User: The target is a MOSC domain-containing protein from Halobacteria, possibly a single domain of it.

Target sequence: MARLDRLRVYPVKGLDGIELEASDVLEGGTLAYDREFALFDEADEVLNGKRDDRVHDLATDFDPAIHTLTVETPGGETRAFDLEADRETAAAWFGEFFDEALSFERDPSLGYVDRREMGPSVISTATLRTVADWFDGMTVEGARRRLRANVEVAGVEPFWEDRFVGEDAPAFEIGDVRFEGVTPCGRCVVPQRDPDTGESIPEFRERFVRKREETFPDWADSDAFDHYYSAMIIARVPETNRGATLRAGDSIEIVAN

Starting minibinder sequence: RRRYYRDPEEERRAREALEEYIREHGLKSLDEFTDEQFEEFLEQLAAMGLDDAFNNLFFNSDD

Here is the predicted structure of the unmutated complex.
């Protein structure tokens, strides 16, 4: 049976995610804590792994109850920062690590998302397993960390989520919360990089596209896909369903759109 | 800080640049780009100020 298995959010844009047992859908349609914080340079450009691959040298964790970011460096140093009360101290530390002046900003109402009219990303575990199998030595957890989804669905076939995008696509409900597929999630350079080292897999996109095309599901509307370098979907929660809570273990049902 | 703004003119120009690159290299689609061609194309777009518009059209992860 289709069910919500894992919820993951990424409290600081570009850094490691955390798993939650439950997450609120905010008024803007994003999940609580998802990209709530971001680092910016003096030109107001966001710091991410594309700009500086040393971001992958850091292992991070976040405690949402106390807004505390914990950071571990390659040398084994561990630091903790209160991002609600003392972002300036955190920003100075990250600035020294990356050799640039940085500010640490917060948006608790929507987060620093690139597409403010869209909602959470949705992937199945079977999709993650299939992607991992395309690349030598990639584990399911490795694929999960590379693809950075919010909602992971268990008990379904690979690329089950692809059915929800396109002109005549159905909707789905997680518990009592309605989701409407918006678009396949096209991927950038981040999935090709090792989440711990930043090392790229040679020809990652070329292999991904070839395998994706070979395994494109019969139930998906190919007209909804501009290209095959895509995994997971972006889905929107209608305004009347916002404010609700998603919980691990919630059943999922396909419904008419 | 990047605005949450989509510029239809920039998106149109980005799509035209993609179509021209495809034609110039004898390709059928974005899916046929080698990784080297993809990197080269993104550099050309950045020089034209169109890389954000292209990403908005085709790549929509919050990575």
């Amino acid at each position: 049976m289709a069910r919500l298995d894992r919820l993951r959010v990424y409290p600081v844009k570009g850094l490691d995610g955390i798993e939650l047992e439950a997450s609120d859908v905010l008024e803007g349609g994003t999940l609580a804590y998802d990209r709530e914080f971001a680092l910016f340079d003096e030109a107001d450009e966001v710091l991410n792994g594309k700009r500086d691959d040393r971001v992958h040298d850091l292992a991070t964790d976040f405690d949402p109850a106390i807004h505390t970011l914990t950071v571990e460096t390659p040398g084994g140093e561990t630091r903790a920062f209160d991002l609600e009360a003392d972002r300036e101290t955190a920003a100075a530390w990250f600035g020294e690590f990356f050799d640039e002046a940085l500010s640490f900003e917060r948006d608790p109402s929507l987060g620093y998302v690139d597409r403010r009219e869209m909602g959470p990303s949705v992937i199945s575990t079977a999709t993650l397993r299939t992607v991992a199998d395309w690349f030598d030595g990639m584990t399911v957890e490795g694929a999960r960390r590379r693809l950075r989804a919010n909602v992971e669905v268990a008990g379904v076939e690979p690329f089950w989520e692809d059915r929800f995008v396109g002109e005549d696509a159905p909707a789905f409900e997680i518990g009592d919360v309605r989701f409407e597929g918006v678009t396949p999630c096209g991927r950038c350079v981040v999935p090709q990089r090792d989440p711990d080292t930043g090392e790229s897999i040679p020809e990652f996109r070329e292999r991904f596209v070839r395998k994706r095309e070979e395994t494109f599901p019969d139930w998906a509307d190919s007209d909804a896909f501009d290209h095959y370098y895509s995994a997971m979907i972006i889905a929107r929660v209608p305004e009347t369903n916002r404010g609700a809570t998603l919980r691990a273990g919630d059943s999922i049902e396909i419904v008419a759109n | 800080r990047r605005r949450y703004y989509r510029d239809p003119e920039e998106e149109r120009r980005a799509r035209e640049a993609l179509e021209e690159y495809i034609r110039e290299h004898g390709l059928k689609s974005l899916d046929e780009f080698t990784d080297e061609q993809f990197e080269e194309f993104l550099e050309q777009l950045a020089a034209m100020g169109l890389d954000d518009a292209f990403n908005n059209l085709f790549f929509n992860s919050d990575d």

All structures and binding effects here are computed predictions, not measurements.

In the first trial, what do the binder mutations F38->Q and N56->D do?

Advisor: Predicted binding is reduced, so the starting design remains the parent. In the binder's second helix, F38 rests against target R205, whereas Q38 hydrogen-bonds to it. Position 56, in the third helix, keeps its backbone hydrogen bond to target R115. A polar contact may be a poor substitute for the aromatic ring, though the mutations are not tested separately.

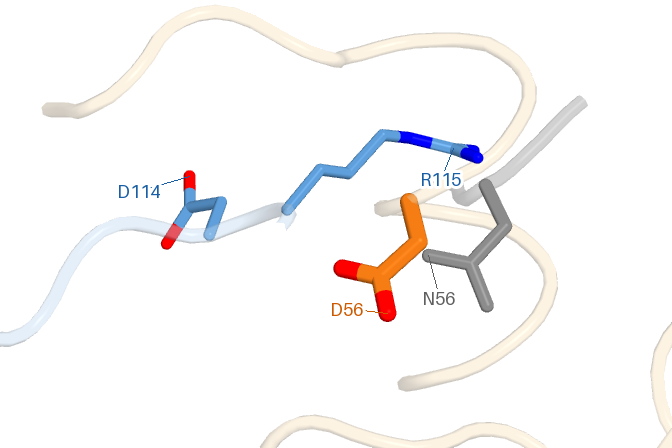
N56->D beside target D114 and R115, with the old side chain gray, the new one orange and target residues blue. Only one of the repeated predictions is pictured each time, with dashes for its possible hydrogen bonds; the text goes by what most predictions agree on, which may be fewer bonds.

User: What about F33->D with T34->F?

Advisor: This pair is predicted to be severely damaging and is dropped. In the parent, both loop residues hydrogen-bond to target R205 through their backbones. The variant cannot be placed reliably on the target, so its contacts are unknown. The new side chains may disturb the loop's shape.

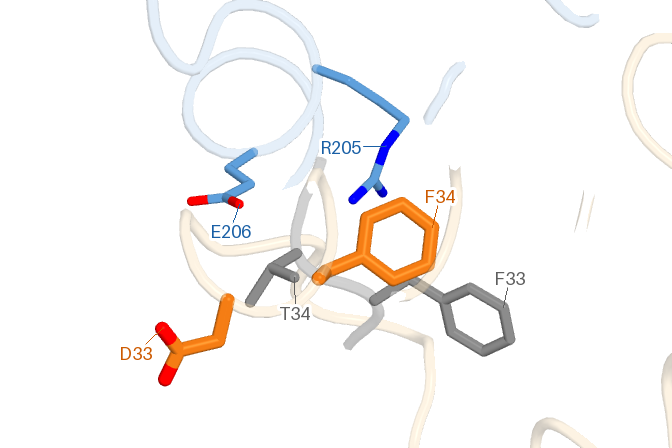
F33->D and T34->F near target R205 and E206, with the variant laid onto the parent's pose.

User: How do R1->I and R2->H fare?

Advisor: Predicted binding is essentially unchanged, and the parent stays. These N-terminal arginines only graze the target around D44, and their replacements find no lasting contact, which suggests there is little to lose here.

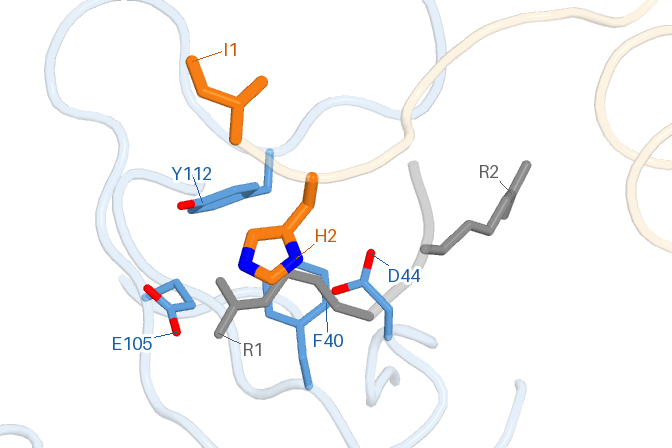
R1->I and R2->H near target F40, D44, E105 and Y112, with the parent laid onto the new pose.

User: What happens with D31->N and F58->Y?

Advisor: Predicted affinity increases, and this variant becomes the parent. Like the aspartate before it, loop residue N31 lies against target V209, H227 and Y228 and hydrogen-bonds to the Y228 backbone. In the third helix, Y58 retains the phenylalanine's contacts with target D226 and H227. The contacts therefore do not explain the gain. Removing a negative charge from a snug site could help, but neither mutation can be credited alone.

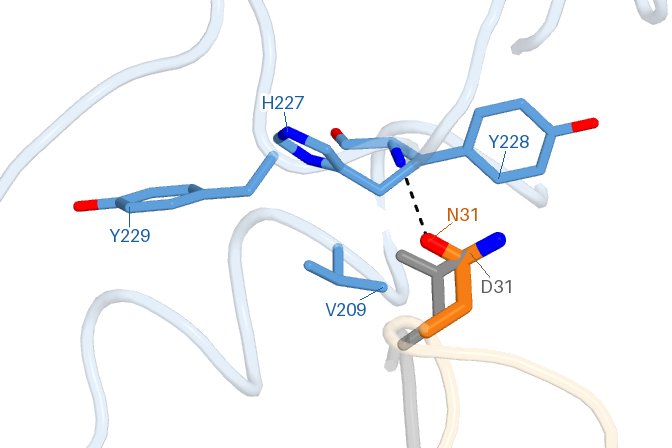
D31->N beside target V209, H227, Y228 and Y229.

User: And R3->Y together with F33->W?

Advisor: The variant is expected to be a weaker binder and is set aside. Binder R3 has no stable partner in this parent, while Y3 hydrogen-bonds to target K13 and D114 and nestles among F40, V46, Y112 and V113. Binder W33 keeps the backbone bond to target R205. The added contacts do not account for the decline, though fitting larger rings into these loops may carry a cost.

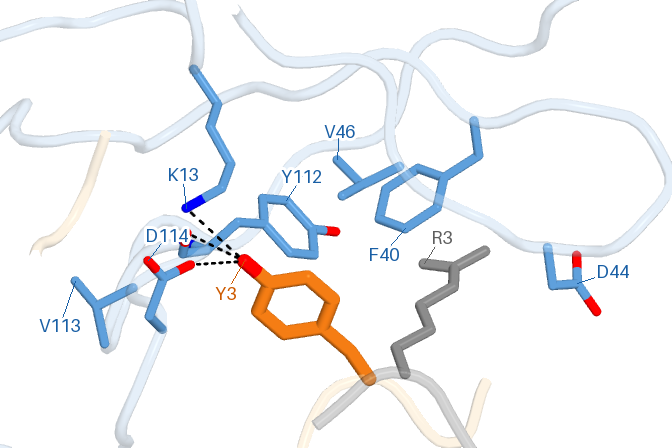
R3->Y among target K13, F40, V46, Y112, V113 and D114.

User: What comes of R1->Q and F33->L?

Advisor: They are predicted to be tolerated, with no clear gain, so the parent is retained. Binder R1 forms a salt bridge with target E45 in this parent, and Q1 merely brushes that area. L33 preserves the backbone bond to target R205, suggesting that this contact needs no aromatic side chain.

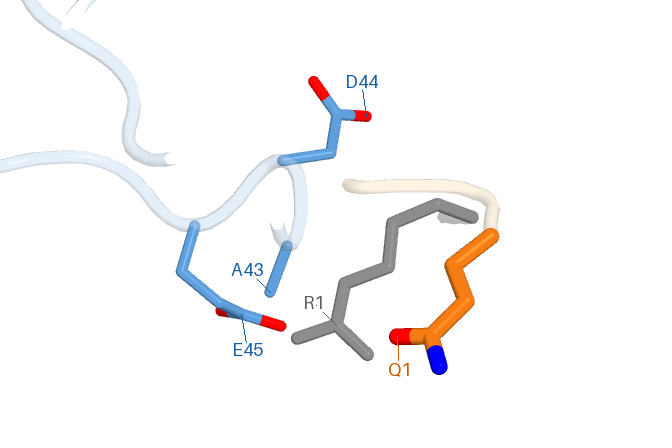
R1->Q near target A43, D44 and E45.

User: What does D62->N do by itself?

Advisor: Predicted affinity holds about level, and the mutation is not kept. In the binder's C-terminal tail, D62 pairs with target K13 but also sits near the negative D114. Neutral N62 loses both the attraction and the repulsion, hydrogen-bonding to target R35 and R148 and touching M232. Binder D63 also gains target N48 while losing its salt bridge to R187. These exchanges may roughly cancel.

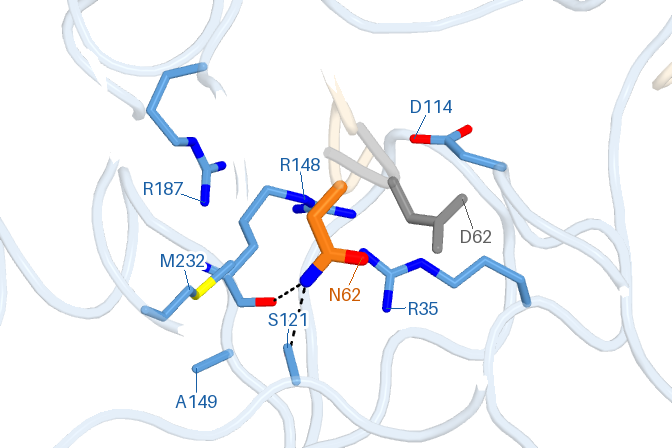
D62->N among target R35, D114, R148, R187 and M232.

User: How about R6->A with L30->R?

Advisor: Predicted binding is sharply reduced, and the parent stays. Binder position 6 has no persistent contact before or after. Loop residue L30 leans on target H227, and R30 keeps that contact while adding hydrogen bonds and a salt bridge to target D226. However, binder T34 and D35 lose their hydrogen bond and salt bridge, respectively, to target R205. That disruption may outweigh the new bonds, although a cost from A6 cannot be excluded.

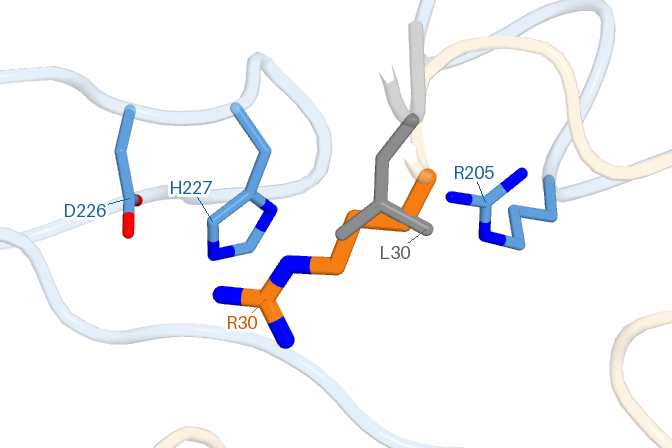
L30->R beside target R205, D226 and H227.

User: What is the effect of S61->N?

Advisor: It is predicted to be neutral and is not carried forward. Tail residue S61 makes a backbone-to-backbone hydrogen bond with target G186. N61 reaches that same backbone with its side chain and also touches target C188, apparently an even trade.

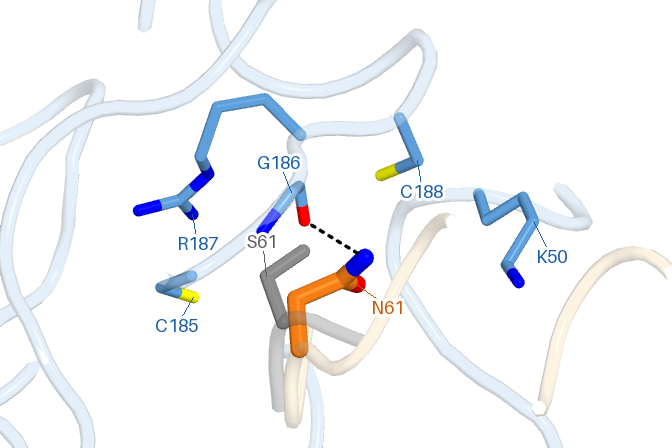
S61->N near target C185, G186, R187 and C188.

User: What do Y4->F and D52->K give?

Advisor: The pair is predicted to be advantageous, making this the new parent. Loop residue F4 lies against target Y112 and R116 just as the tyrosine does. In the third helix, D52 has no regular partner, whereas K52 forms a salt bridge with target E45. Offering a positive charge to this acidic residue is a plausible source of the gain, but the trial does not isolate it.

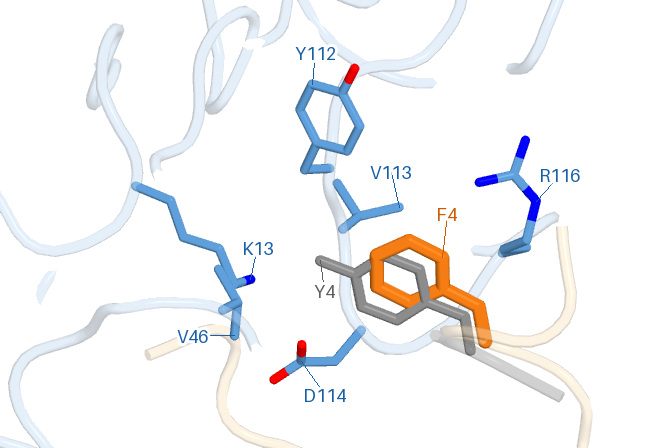
Y4->F near target Y112, V113, D114 and R116.

User: And R2->D?

Advisor: Predicted binding is about the same, so the parent keeps R2. Neither side chain engages the target consistently, which probably explains why even a charge reversal matters so little.

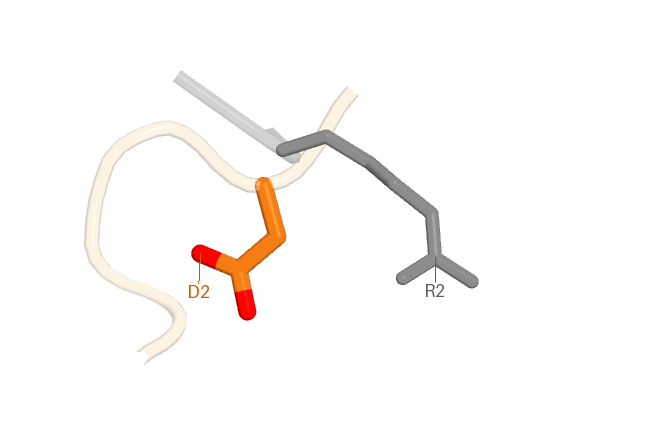
R2->D, with no target residue close enough to be drawn.

User: What follows from N31->F and Y58->H?

Advisor: Predicted affinity decreases greatly, and both are discarded. In the parent, N31 fits against target V209, H227 and Y228, while binder Y58 meets target D226 and H227. The variant has no dependable bound arrangement to inspect. Phenylalanine cannot reproduce the side-chain hydrogen bond to the target's Y228 backbone, and histidine offers a smaller, more polar ring, so either could contribute.

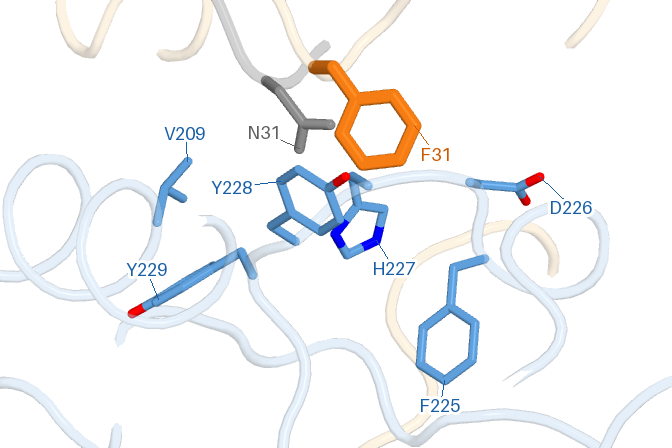
N31->F near target V209, D226, H227 and Y228.

User: How does N60->F fare?

Advisor: It is predicted to be tolerated, without displacing the parent. Tail residue N60 hydrogen-bonds to target T183, P184 and G186, whereas F60 only skims R115, G186 and C188. Contacts gained elsewhere, including binder D35 with target E203 and binder D63 with target K13, may compensate. The asparagine's bonds seem less essential than they look.

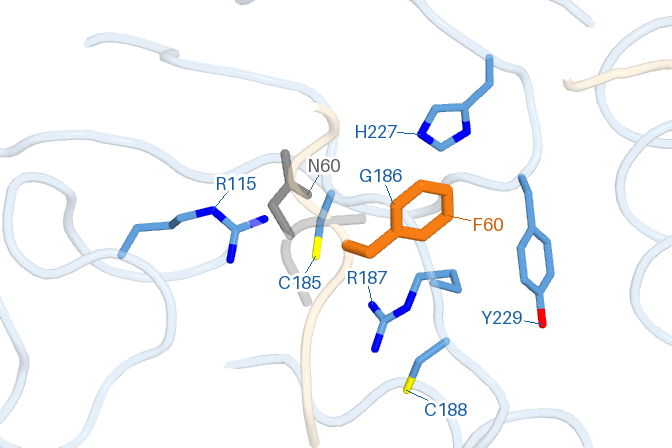
N60->F near target R115, C185, G186 and C188.

User: What about L30->Y?

Advisor: This variant is expected to be a stronger binder and takes over as parent. Y30 keeps the leucine's contact with target H227, also lies along R205, and makes a backbone hydrogen bond to that arginine. A broad, uncharged ring plausibly suits the span between them. Farther away, binder R3 shifts from target F40 and D44 to D107, G111 and Y112, so the benefit may not be wholly local.

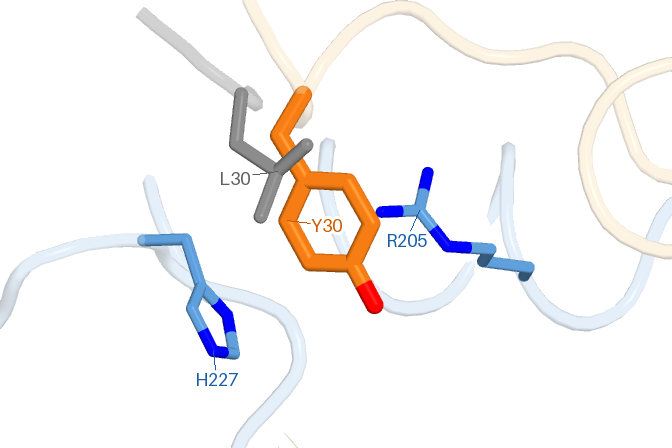
L30->Y beside target R205 and H227.

User: What happens with F4->Y and Y30->L?

Advisor: Predicted binding is reduced, so F4 and Y30 stay. In this parent, F4 touches target L110 and the stretch from V113 to R116, while Y4 retains only R116. Binder L30 keeps target H227 but gives up R205. The result agrees with the previous trial's preference for Y30, leaving the share due to position 4 uncertain.

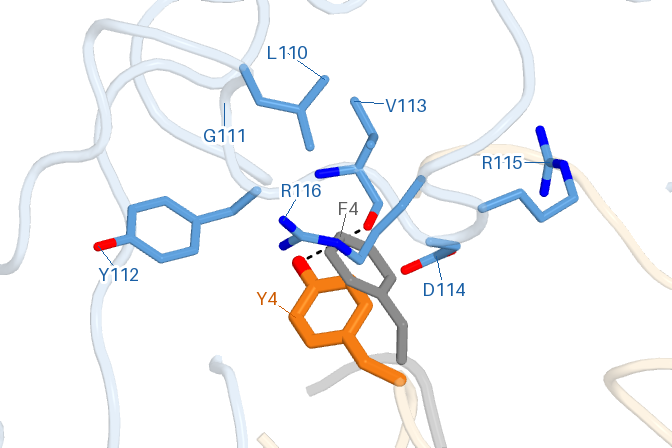
F4->Y alongside the target loop from L110 to R116.

User: And N55->R with D62->T?

Advisor: Together they are predicted to be damaging, and neither is adopted. In the third helix, N55 makes a backbone hydrogen bond to target R115. R55 loses it and brings a positive charge near target K50. In the tail, T62 still bonds to target R35, but neighboring D63 loses its salbridge-forming contact with that residue. Charge repulsion and the rearranged tail are both possible causes.

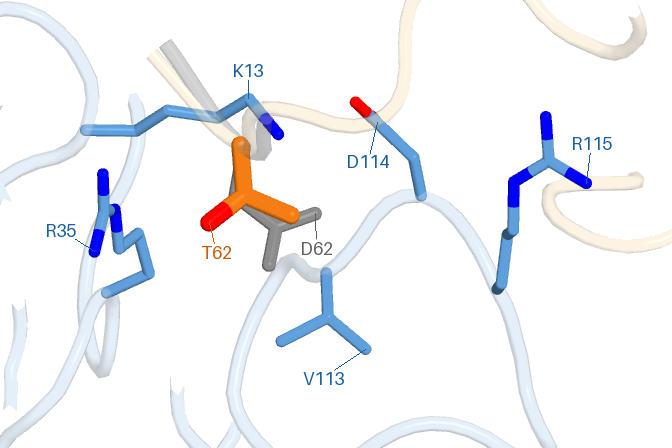
D62->T among target K13, R35, V113, D114 and R115.

User: What do Y30->L and S61->W do?

Advisor: A much weaker binder is expected, and the parent stands. L30 again gives up the tyrosine's contacts with target R205. Binder S61 touches the target only lightly, whereas W61 presses against target R115, C185 and I234. Losing Y30 probably explains part of the drop, and the bulky tryptophan may add to it by crowding the tail.

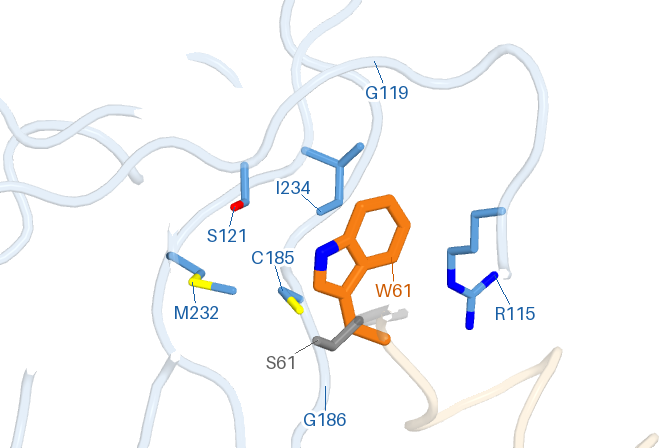
S61->W near target R115, C185, M232 and I234.

User: Which design is best overall, and what does this target want from a binder?

Advisor: The best carries Y4->F, L30->Y, D31->N, D52->K and F58->Y. Its predicted binding is greatly improved over the start, and its interface is modeled with confidence.

Final sequence: RRRFYRDPEEERRAREALEEYIREHGLKSYNEFTDEQFEEFLEQLAAMGLDKAFNNLYFNSDD

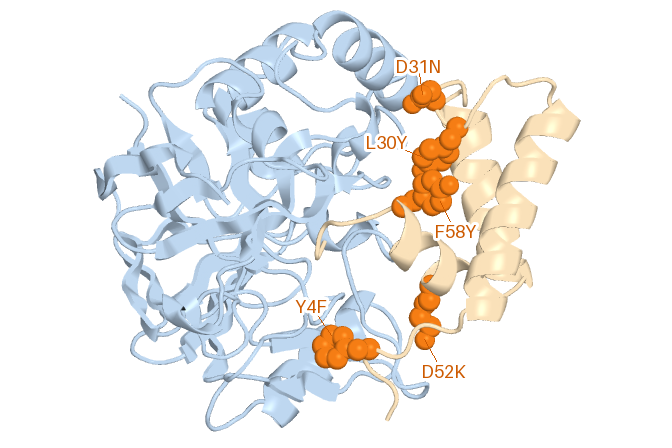
The final complex, with the target pale blue, the binder pale orange and side chains that differ from the start as orange spheres.

The predictions favor close contact around target R205 and H227. Tyrosine at binder position 30 has the clearest support, since it helps as a single mutation. N31, with its hydrogen-bonding amide, and aromatic Y58 are favored as a pair. Binder D35, the ring of F38 and the backbone at position 33 also engage target R205.

Elsewhere, the favored combination is a hydrophobic ring at binder position 4, against the target loop from L110 to R116, and a positive K52 facing target E45. In the binder's tail, F59 lies against target R187 and C188, and acidic D63 pairs with target R35, R148 and R187. Binder positions 1 and 2 are permissive, position 60 accepts phenylalanine, and 61 and 62 each accept asparagine.

The predictions disfavor variants with arginine at binder position 30 or 55, glutamine at 38, bulky rings at 31 or 61, or D33 with F34, though all these warnings come from paired mutations. They also show that extra contacts need not improve predicted binding, particularly when existing ones are lost in exchange.